Edits to a minibinder against a ferritin/DPS domain-containing protein

The target is a ferritin/DPS domain-containing protein from Secundilactobacillus collinoides.

Target sequence: MSKSKQEVVGMLQAYVTAVTANAINHQFQAQVFGNQGFRKLQKKYDRHATEELDFVTKAIDRMLDLGGDVKQEAAPEQPVITDFLTYLKADADKQTAGMQVLEQQVNHDNFDVTTYDLLKDYYIDEDEDLNWDLQTLDLIDQIGIQNYLTKQL

Starting binder sequence: MSAKEKAKEILKNALEIAEEQGFSFSGLLQIYMQVASAASAYDVDPEELAEYVVSELSKYSEEAAERFLKMYEEYKSQ

This is the structural model for those sequences.
Amino acid sequence: MSKSKQEVVGMLQAYVTAVTANAINHQFQAQVFGNQGFRKLQKKYDRHATEELDFVTKAIDRMLDLGGDVKQEAAPEQPVITDFLTYLKADADKQTAGMQVLEQQVNHDNFDVTTYDLLKDYYIDEDEDLNWDLQTLDLIDQIGIQNYLTKQL
Amino acid sequence: MSAKEKAKEILKNALEIAEEQGFSFSGLLQIYMQVASAASAYDVDPEELAEYVVSELSKYSEEAAERFLKMYEEYKSQ
């Protein structure tokens, strides 16, 4: 039994608020790593933030199509982490938590076809980003953080 | 301030924002995600931070604490 339009709007609002905060955090971190000289890390996190904000735009459009209101909700402060390995671990764990939420909630029993398709596309994009995080952590374990960072100039 | 106290400060900020929103799903979701990131960022046991969150939520609303605990247990087991 699918959720009501009102319930779907509420769930999309929560996702919009969370993903907007994550995107801005990725933009802040991109600037930090770029300032340290790691231009490839800067580009990576800037691109991720762009993809997240593209989802936010689509989610807002869907909320409005469902006849709902959209809010710019407050979000908790996110610390800026200057050590890349520390950030990568924290961001991977946050992305894992977010995907656990989506895994539980994104199904045809909860969502109409249009909303499901939007959320499925976002899940696939985030799965790719999480795989990058995990592969990067594994690579760092193999070659060491200093060797990895040399490649990110 | 210890790493654990820094992690708790981050979560207290999230709790205050969630409280102002009436402990909506959005506010509780933010706390859930913040537990994961803060635990990793400060090298603290995420279960300990989740217990701290439940204890603090109980001071505001037993219902909110129960909803968060259910969310935490269900989502972390995925």

All structures and effects described here are computed predictions, and none rests on a binding measurement.

Round 1 applies I10V/S26Q to the starting binder, and the predicted effect is negative. The smaller Val10 still meets the target's Pro79. Binder Gln26 lies against the target's Ala14 and Thr17 but lacks the hydrogen bond that Ser26 makes to target Glu73, perhaps because a longer side chain places its polar end poorly. The starting binder remains the working design.

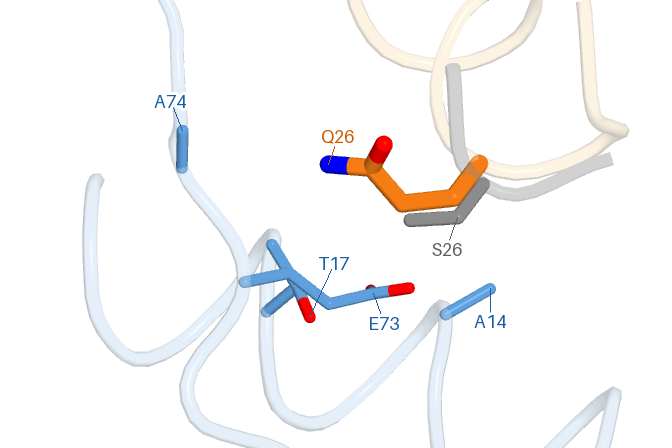
S26Q beside target Ala14, Thr17, Glu73 and Ala74, with the old side chain in gray, the new one in orange and target residues in blue. Here and below, any dashes link polar atoms that lie close in one sampled model; the description keeps to bonds found in a majority of the models.

In round 2, S26G/L29Y/K76L makes the binder far less likely to bind, by the model. The variant cannot be placed reliably, so only the old contacts offer clues. Glycine removes the binder hydroxyl that bonds to target Glu73 and tends to destabilize helices, while tyrosine may be too bulky where binder Leu29 fits against target Ala14 and Val101. Binder Lys76 has little contact to lose.

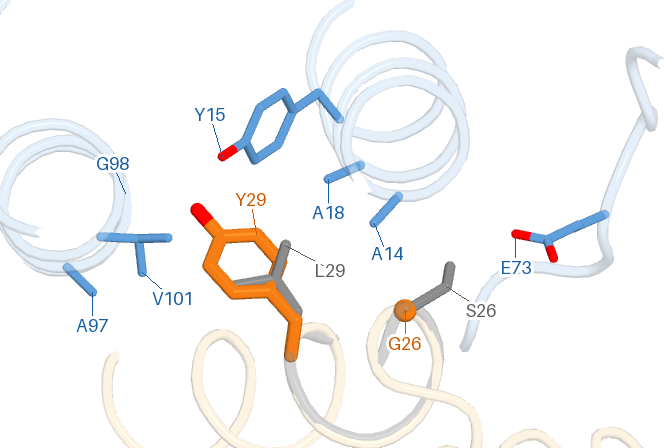
L29Y and S26G, laid onto the earlier pose, near target Ala14, Tyr15, Ala18, Glu73 and Val101.

Round 3 tests F25N/A41S, which is predicted to weaken binding. Binder Phe25 rests on the target's Ala14, whereas the small, polar Asn25 finds no lasting partner, suggesting that this spot favors a nonpolar side chain. Binder Ser41, like the alanine before it, only grazes target Ile81, Thr86 and Ala90.

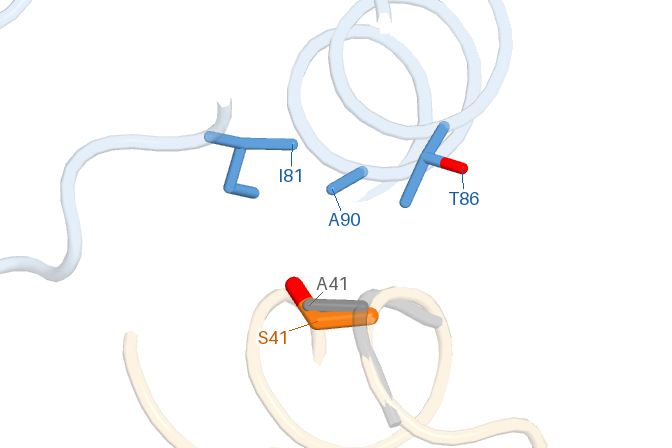
A41S with target Ile81, Thr86 and Ala90.

With Q21R/A36K in round 4, predicted binding is much weaker. Binder Arg21 keeps the glutamine's hydrogen bond to the backbone of target Ala74 and also lies against Glu73. Binder Lys36 extends the alanine's contact with target Asp93 to Ala97. Neither new positive charge forms a salt bridge with its acidic neighbor, and binder Tyr75 loses its hydrogen bond to target Gln105. These modest changes do not readily explain so large a drop.

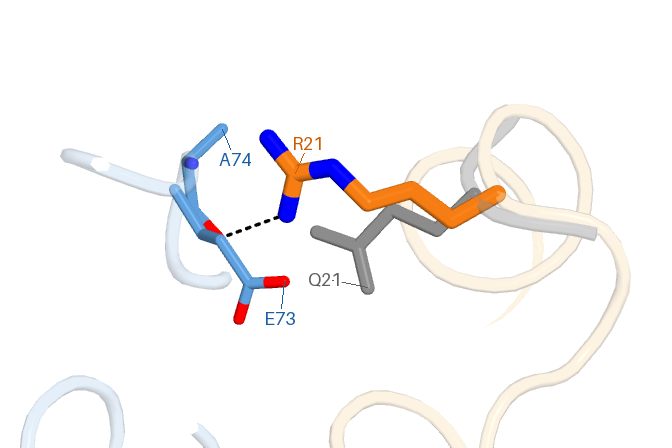
Q21R with target Glu73 and Ala74.

Round 5, L29F/Q30L/A36L, gives a large predicted loss, and the binder shifts on the target. Its Phe29 gives up target Val101 and reaches Met11 and Gln105, its Leu30 only skims the Pro76 that glutamine rested on, and its Leu36 moves from Asp93 to Val101. The binder's first helix loses contacts with target Pro76, Glu77 and Pro79. Added bulk at positions 29 and 36 may prevent the second helix from seating as before.

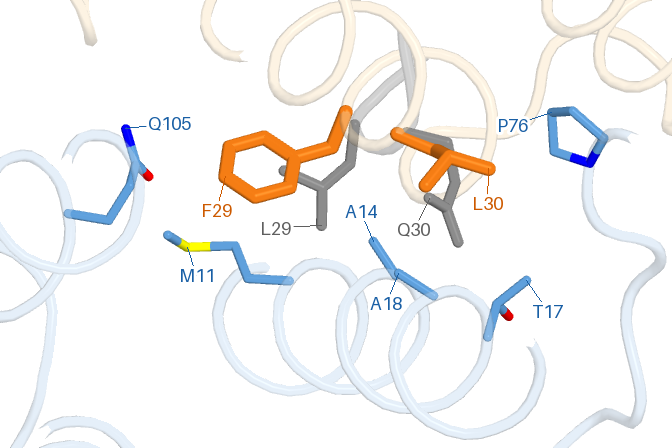
L29F and Q30L, with the old binder laid onto the new pose, among target Met11, Ala14, Thr17, Ala18, Pro76 and Gln105.

In round 6, S24N/F25L is predicted to strengthen binding. Binder Ser24, in a loop, has no consistent contact, but Asn24 forms a hydrogen bond to the target's Glu73, a natural pairing of amide and carboxylate. Binder Leu25 keeps the nonpolar contact with target Ala14 and adds Met11. Either edit or both may account for the gain, which comes although binder Gln21 loses its bond to the target's Ala74 backbone. This variant becomes the working design.

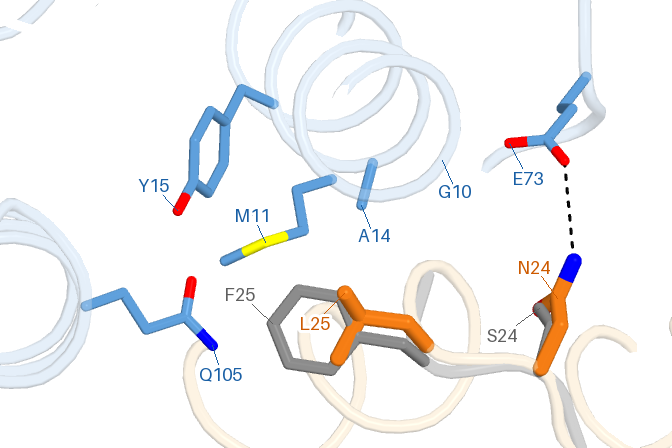
F25L and S24N near target Gly10, Met11, Ala14, Tyr15, Glu73 and Gln105.

Round 7 introduces Q21I/S40L/E74R, and the predicted effect is strongly negative, with no dependable placement of the binder. In the working design, binder Gln21 and Glu74 sit at the fringe of the interface, whereas Ser40 hydrogen bonds to target Asp93 and to the backbone of Lys89 and Ala90. Leucine is larger and its side chain cannot make such bonds, so S40L is a plausible, though unisolated, cause.

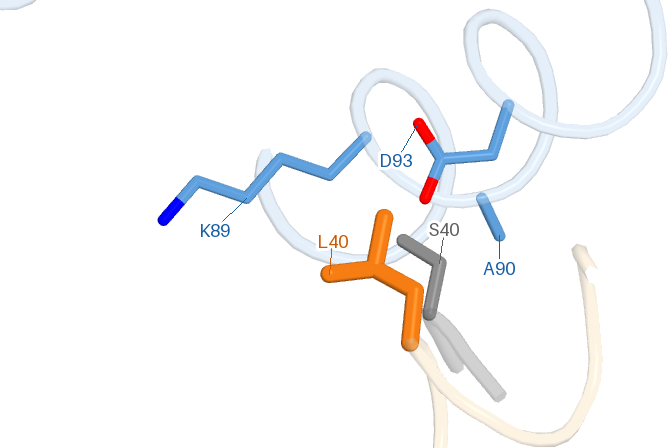
S40L with target Lys89, Ala90 and Asp93.

The model finds N24F/L29E/Y32H, in round 8, far less likely to bind, and again it yields no trustworthy arrangement. Phenylalanine cannot reproduce the bond from binder Asn24 to target Glu73. Glutamate brings a charge to where binder Leu29 meets target Tyr15 and Val101. Histidine is shorter and more polar than binder Tyr32, which covers target Ala97 and Val101 while bonding to Gln100. Any of these could contribute.

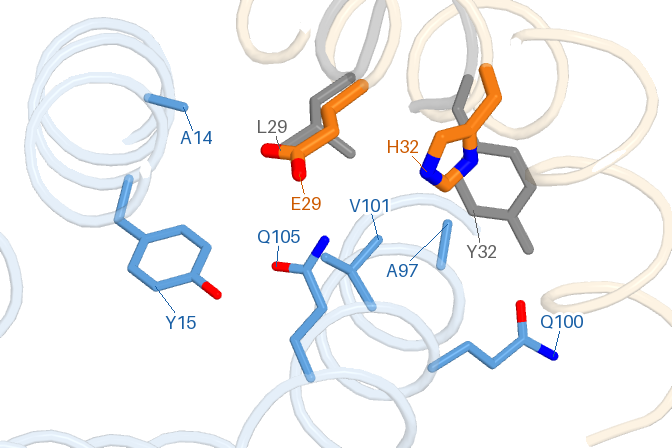
Y32H and L29E, laid onto the earlier pose, near target Ala14, Tyr15, Ala97, Gln100, Val101 and Gln105.

Round 9 tries N13V/Q78W, for a predicted loss. Binder Val13 stays against target Pro76 but lacks the amide with which asparagine bonds to the Glu77 backbone. At the binder's C-terminus, Trp78 keeps the glutamine's contacts with target Gln100 and Glu103 and trades Gln104 for Thr96 and Met99. The broad ring apparently does not make up for what is lost.

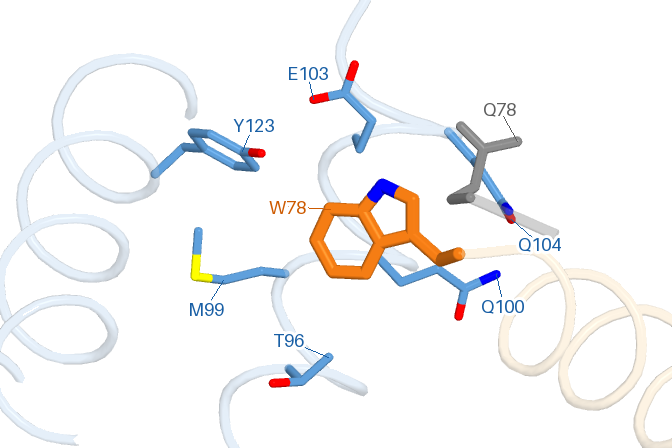
Q78W with target Thr96, Met99, Gln100, Glu103, Gln104 and Tyr123.

Predicted binding is much weaker after A14N/L25M/E74N in round 10. Binder Asn14 keeps the alanine's contact with target Pro76 and bonds to the Glu77 backbone, but neighboring Asn13 loses its hold on both, so the new amide seems to displace an interaction. Binder Met25 meets target Met11 and Ala14 as leucine does, and binder Asn74 gains a hydrogen bond to target Gln104. The contacts leave the size of the loss unexplained.

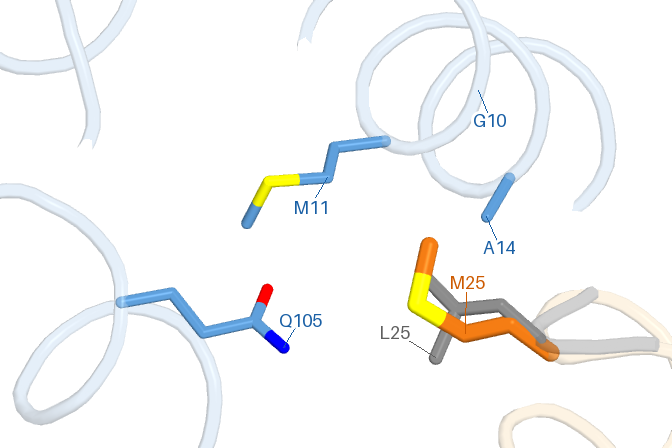
L25M with target Gly10, Met11, Ala14 and Gln105.

Round 11 makes I10L/Q34D/A38L, and the predicted effect is positive. Binder Asp34 exchanges the glutamine's bond to the target's Glu77 backbone for a hydrogen bond to target Gln78 and a salt bridge with Lys94. Binder Leu10 adds target Glu77 to its contact with Pro79. Binder Leu38 reaches Pro79 where alanine has no regular partner, and binder Tyr42 joins it. Charge pairing and fuller nonpolar cover of the proline ring may both help. These edits join S24N/F25L in the working design.

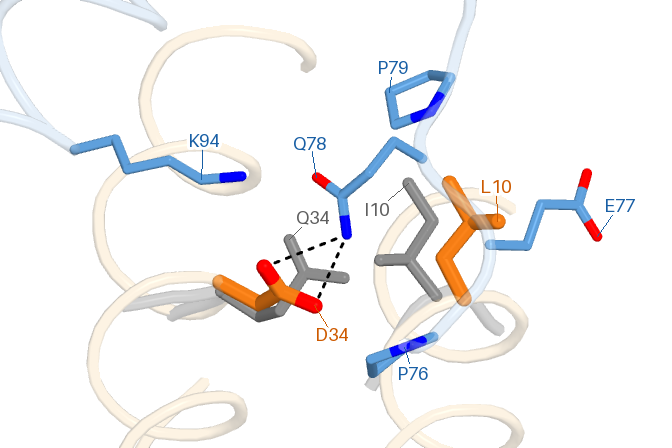
Q34D and I10L with target Pro76, Glu77, Gln78, Pro79 and Lys94.

In round 12, L10A/Q30M leaves predicted binding essentially unchanged. Binder Ala10 falls short of target Glu77 and Pro79, and both the Asp34 salt bridge and the Tyr42 contact lapse. Binder Met30 keeps the glutamine's contact with target Pro76 and adds Ala18. The new nonpolar contact may offset the losses, or the lost contacts may matter little individually. Neither edit is kept.

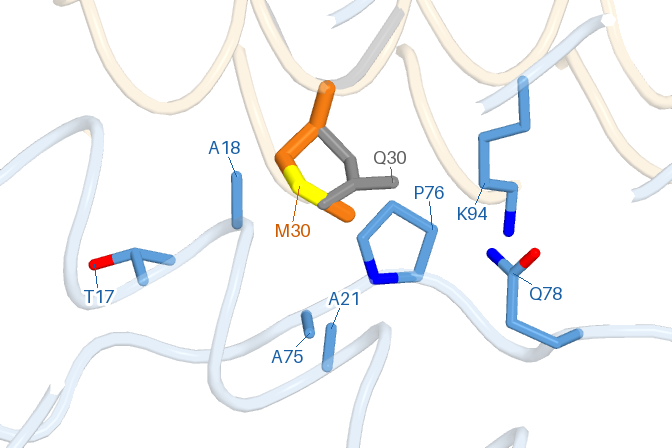
Q30M with target Thr17, Ala18, Ala21, Pro76, Gln78 and Lys94.

Round 13 combines L10Q/I17L/Y32R and is predicted to weaken binding sharply. Binder Gln10 only brushes target Glu77 and Pro79, while binder Leu17 adds Ala75 to the isoleucine's contacts with Ala74 and Pro76. Binder Arg32 loses the tyrosine's bond to target Gln100 and most of its contact with Ala97 and Val101, a nonpolar patch that probably suits a ring better than a charge. Binder Asn13 and Asp34 also lose their respective links to target Glu77 and Lys94.

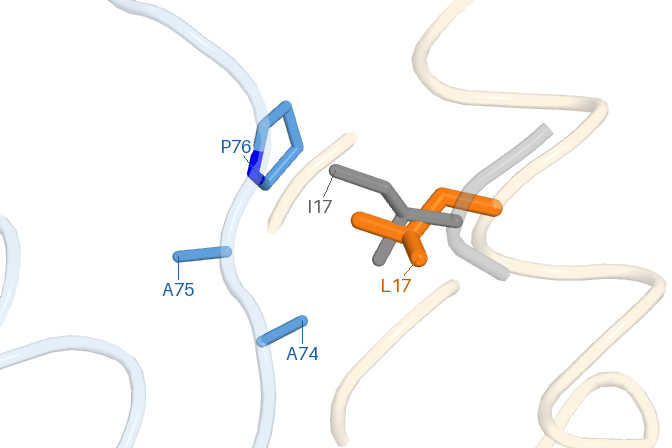
I17L with target Ala74, Ala75 and Pro76.

For I17V/S40H in round 14, the predicted effect is negative. Binder Val17 retains target Ala74 and Pro76 and adds Ala75. Binder His40 still bonds to target Asp93, but serine's bonds to the Lys89 and Ala90 backbone are gone. Together with round 7, this suggests that a small hydroxyl side chain best suits this close approach to the target's helix.

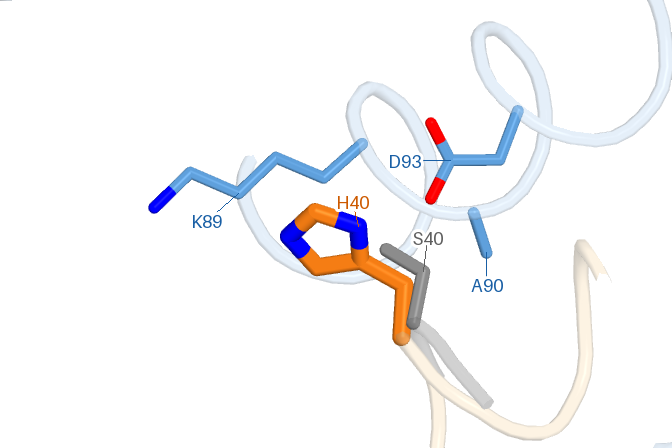
S40H with target Lys89, Ala90 and Asp93.

Round 15, L29T/S37V/E74L, brings a large predicted loss. Binder Thr29 still touches target Val101, though with less nonpolar surface than leucine. Binder Val37 keeps target Lys94 but loses serine's contact with Ala90, and the nearby salt bridge from binder Asp34 disappears. Binder Leu74 settles against target Gln104, which glutamate hardly reaches. Threonine and valine both branch close to the backbone and may sit poorly in the binder's second helix.

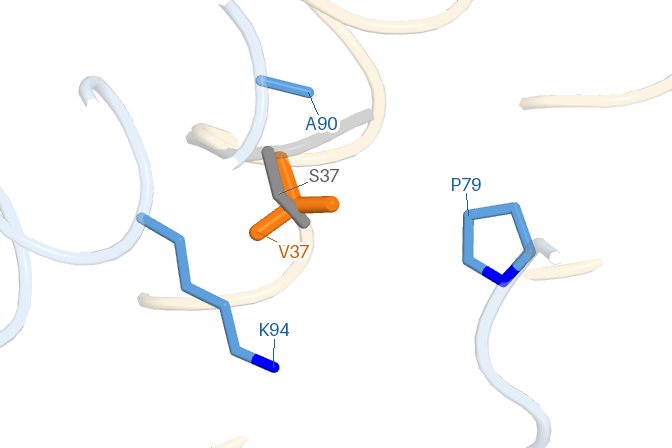
S37V with target Pro79, Ala90 and Lys94.

In round 16, L10I/N24D/K76R is less likely to bind, by the model. Binder Ile10 meets target Glu77 and Pro79 as leucine does, and binder Arg76, like lysine, stays at the margin near Gln100. Binder Asp24, however, replaces the hydrogen bond to target Glu73 with a negative charge beside that carboxylate. Repulsion is a likely contributor, although binder Asn13 also loses its bond to the target's Glu77 backbone.

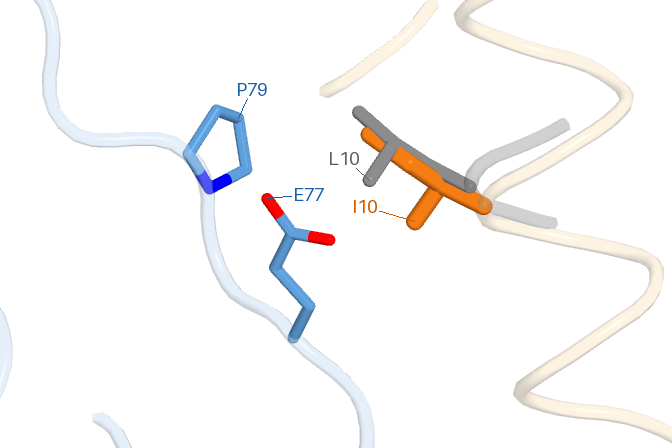
L10I with target Glu77 and Pro79.

The best design overall is the working design from round 11, which carries I10L/S24N/F25L/Q34D/A38L. Its modelled interface is confident, and its predicted binding is much stronger than that of the starting binder.

Final binder sequence: MSAKEKAKELLKNALEIAEEQGFNLSGLLQIYMDVASLASAYDVDPEELAEYVVSELSKYSEEAAERFLKMYEEYKSQ

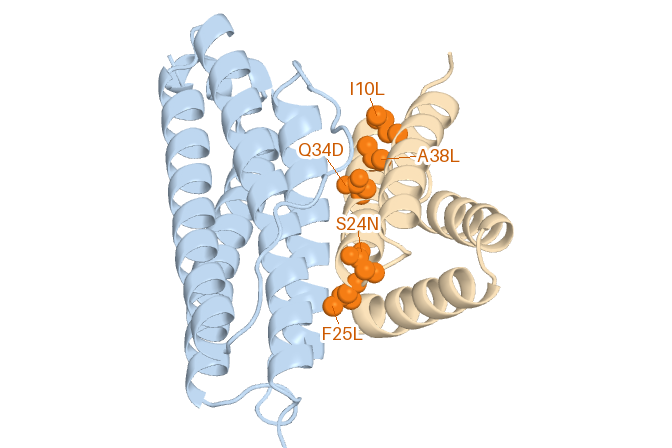
The final complex, with the target in pale blue, the binder in pale orange and side chains that differ from the start as orange spheres.

Because every round changes several residues, preferences at single positions are inferences. The predictions favor a binder whose second helix lies closely against the target's helices, with leucines at 25 and 29 meeting target Met11, Ala14 and Val101, and tyrosine at 32 covering Ala97 and Val101 while bonding to Gln100. They favor small residues at binder positions 26, 36, 37 and 40, notably serines that bond to target Glu73 from 26 and to Asp93 and the nearby backbone from 40.

Along the target's loop, the predictions favor a neutral hydrogen bond donor at binder position 24 for Glu73, an amide at 13 for the Glu77 backbone, and nonpolar side chains at 14, 17 and 38 for Pro76 and Pro79. Aspartate at binder position 34 suits target Gln78 and Lys94, while positions 10 and 30 appear to allow some latitude. The changes to avoid, by the model, are a negative charge beside target Glu73, added bulk at binder positions 36 and 40, loss of Tyr32, and larger or more polar replacements for Leu29.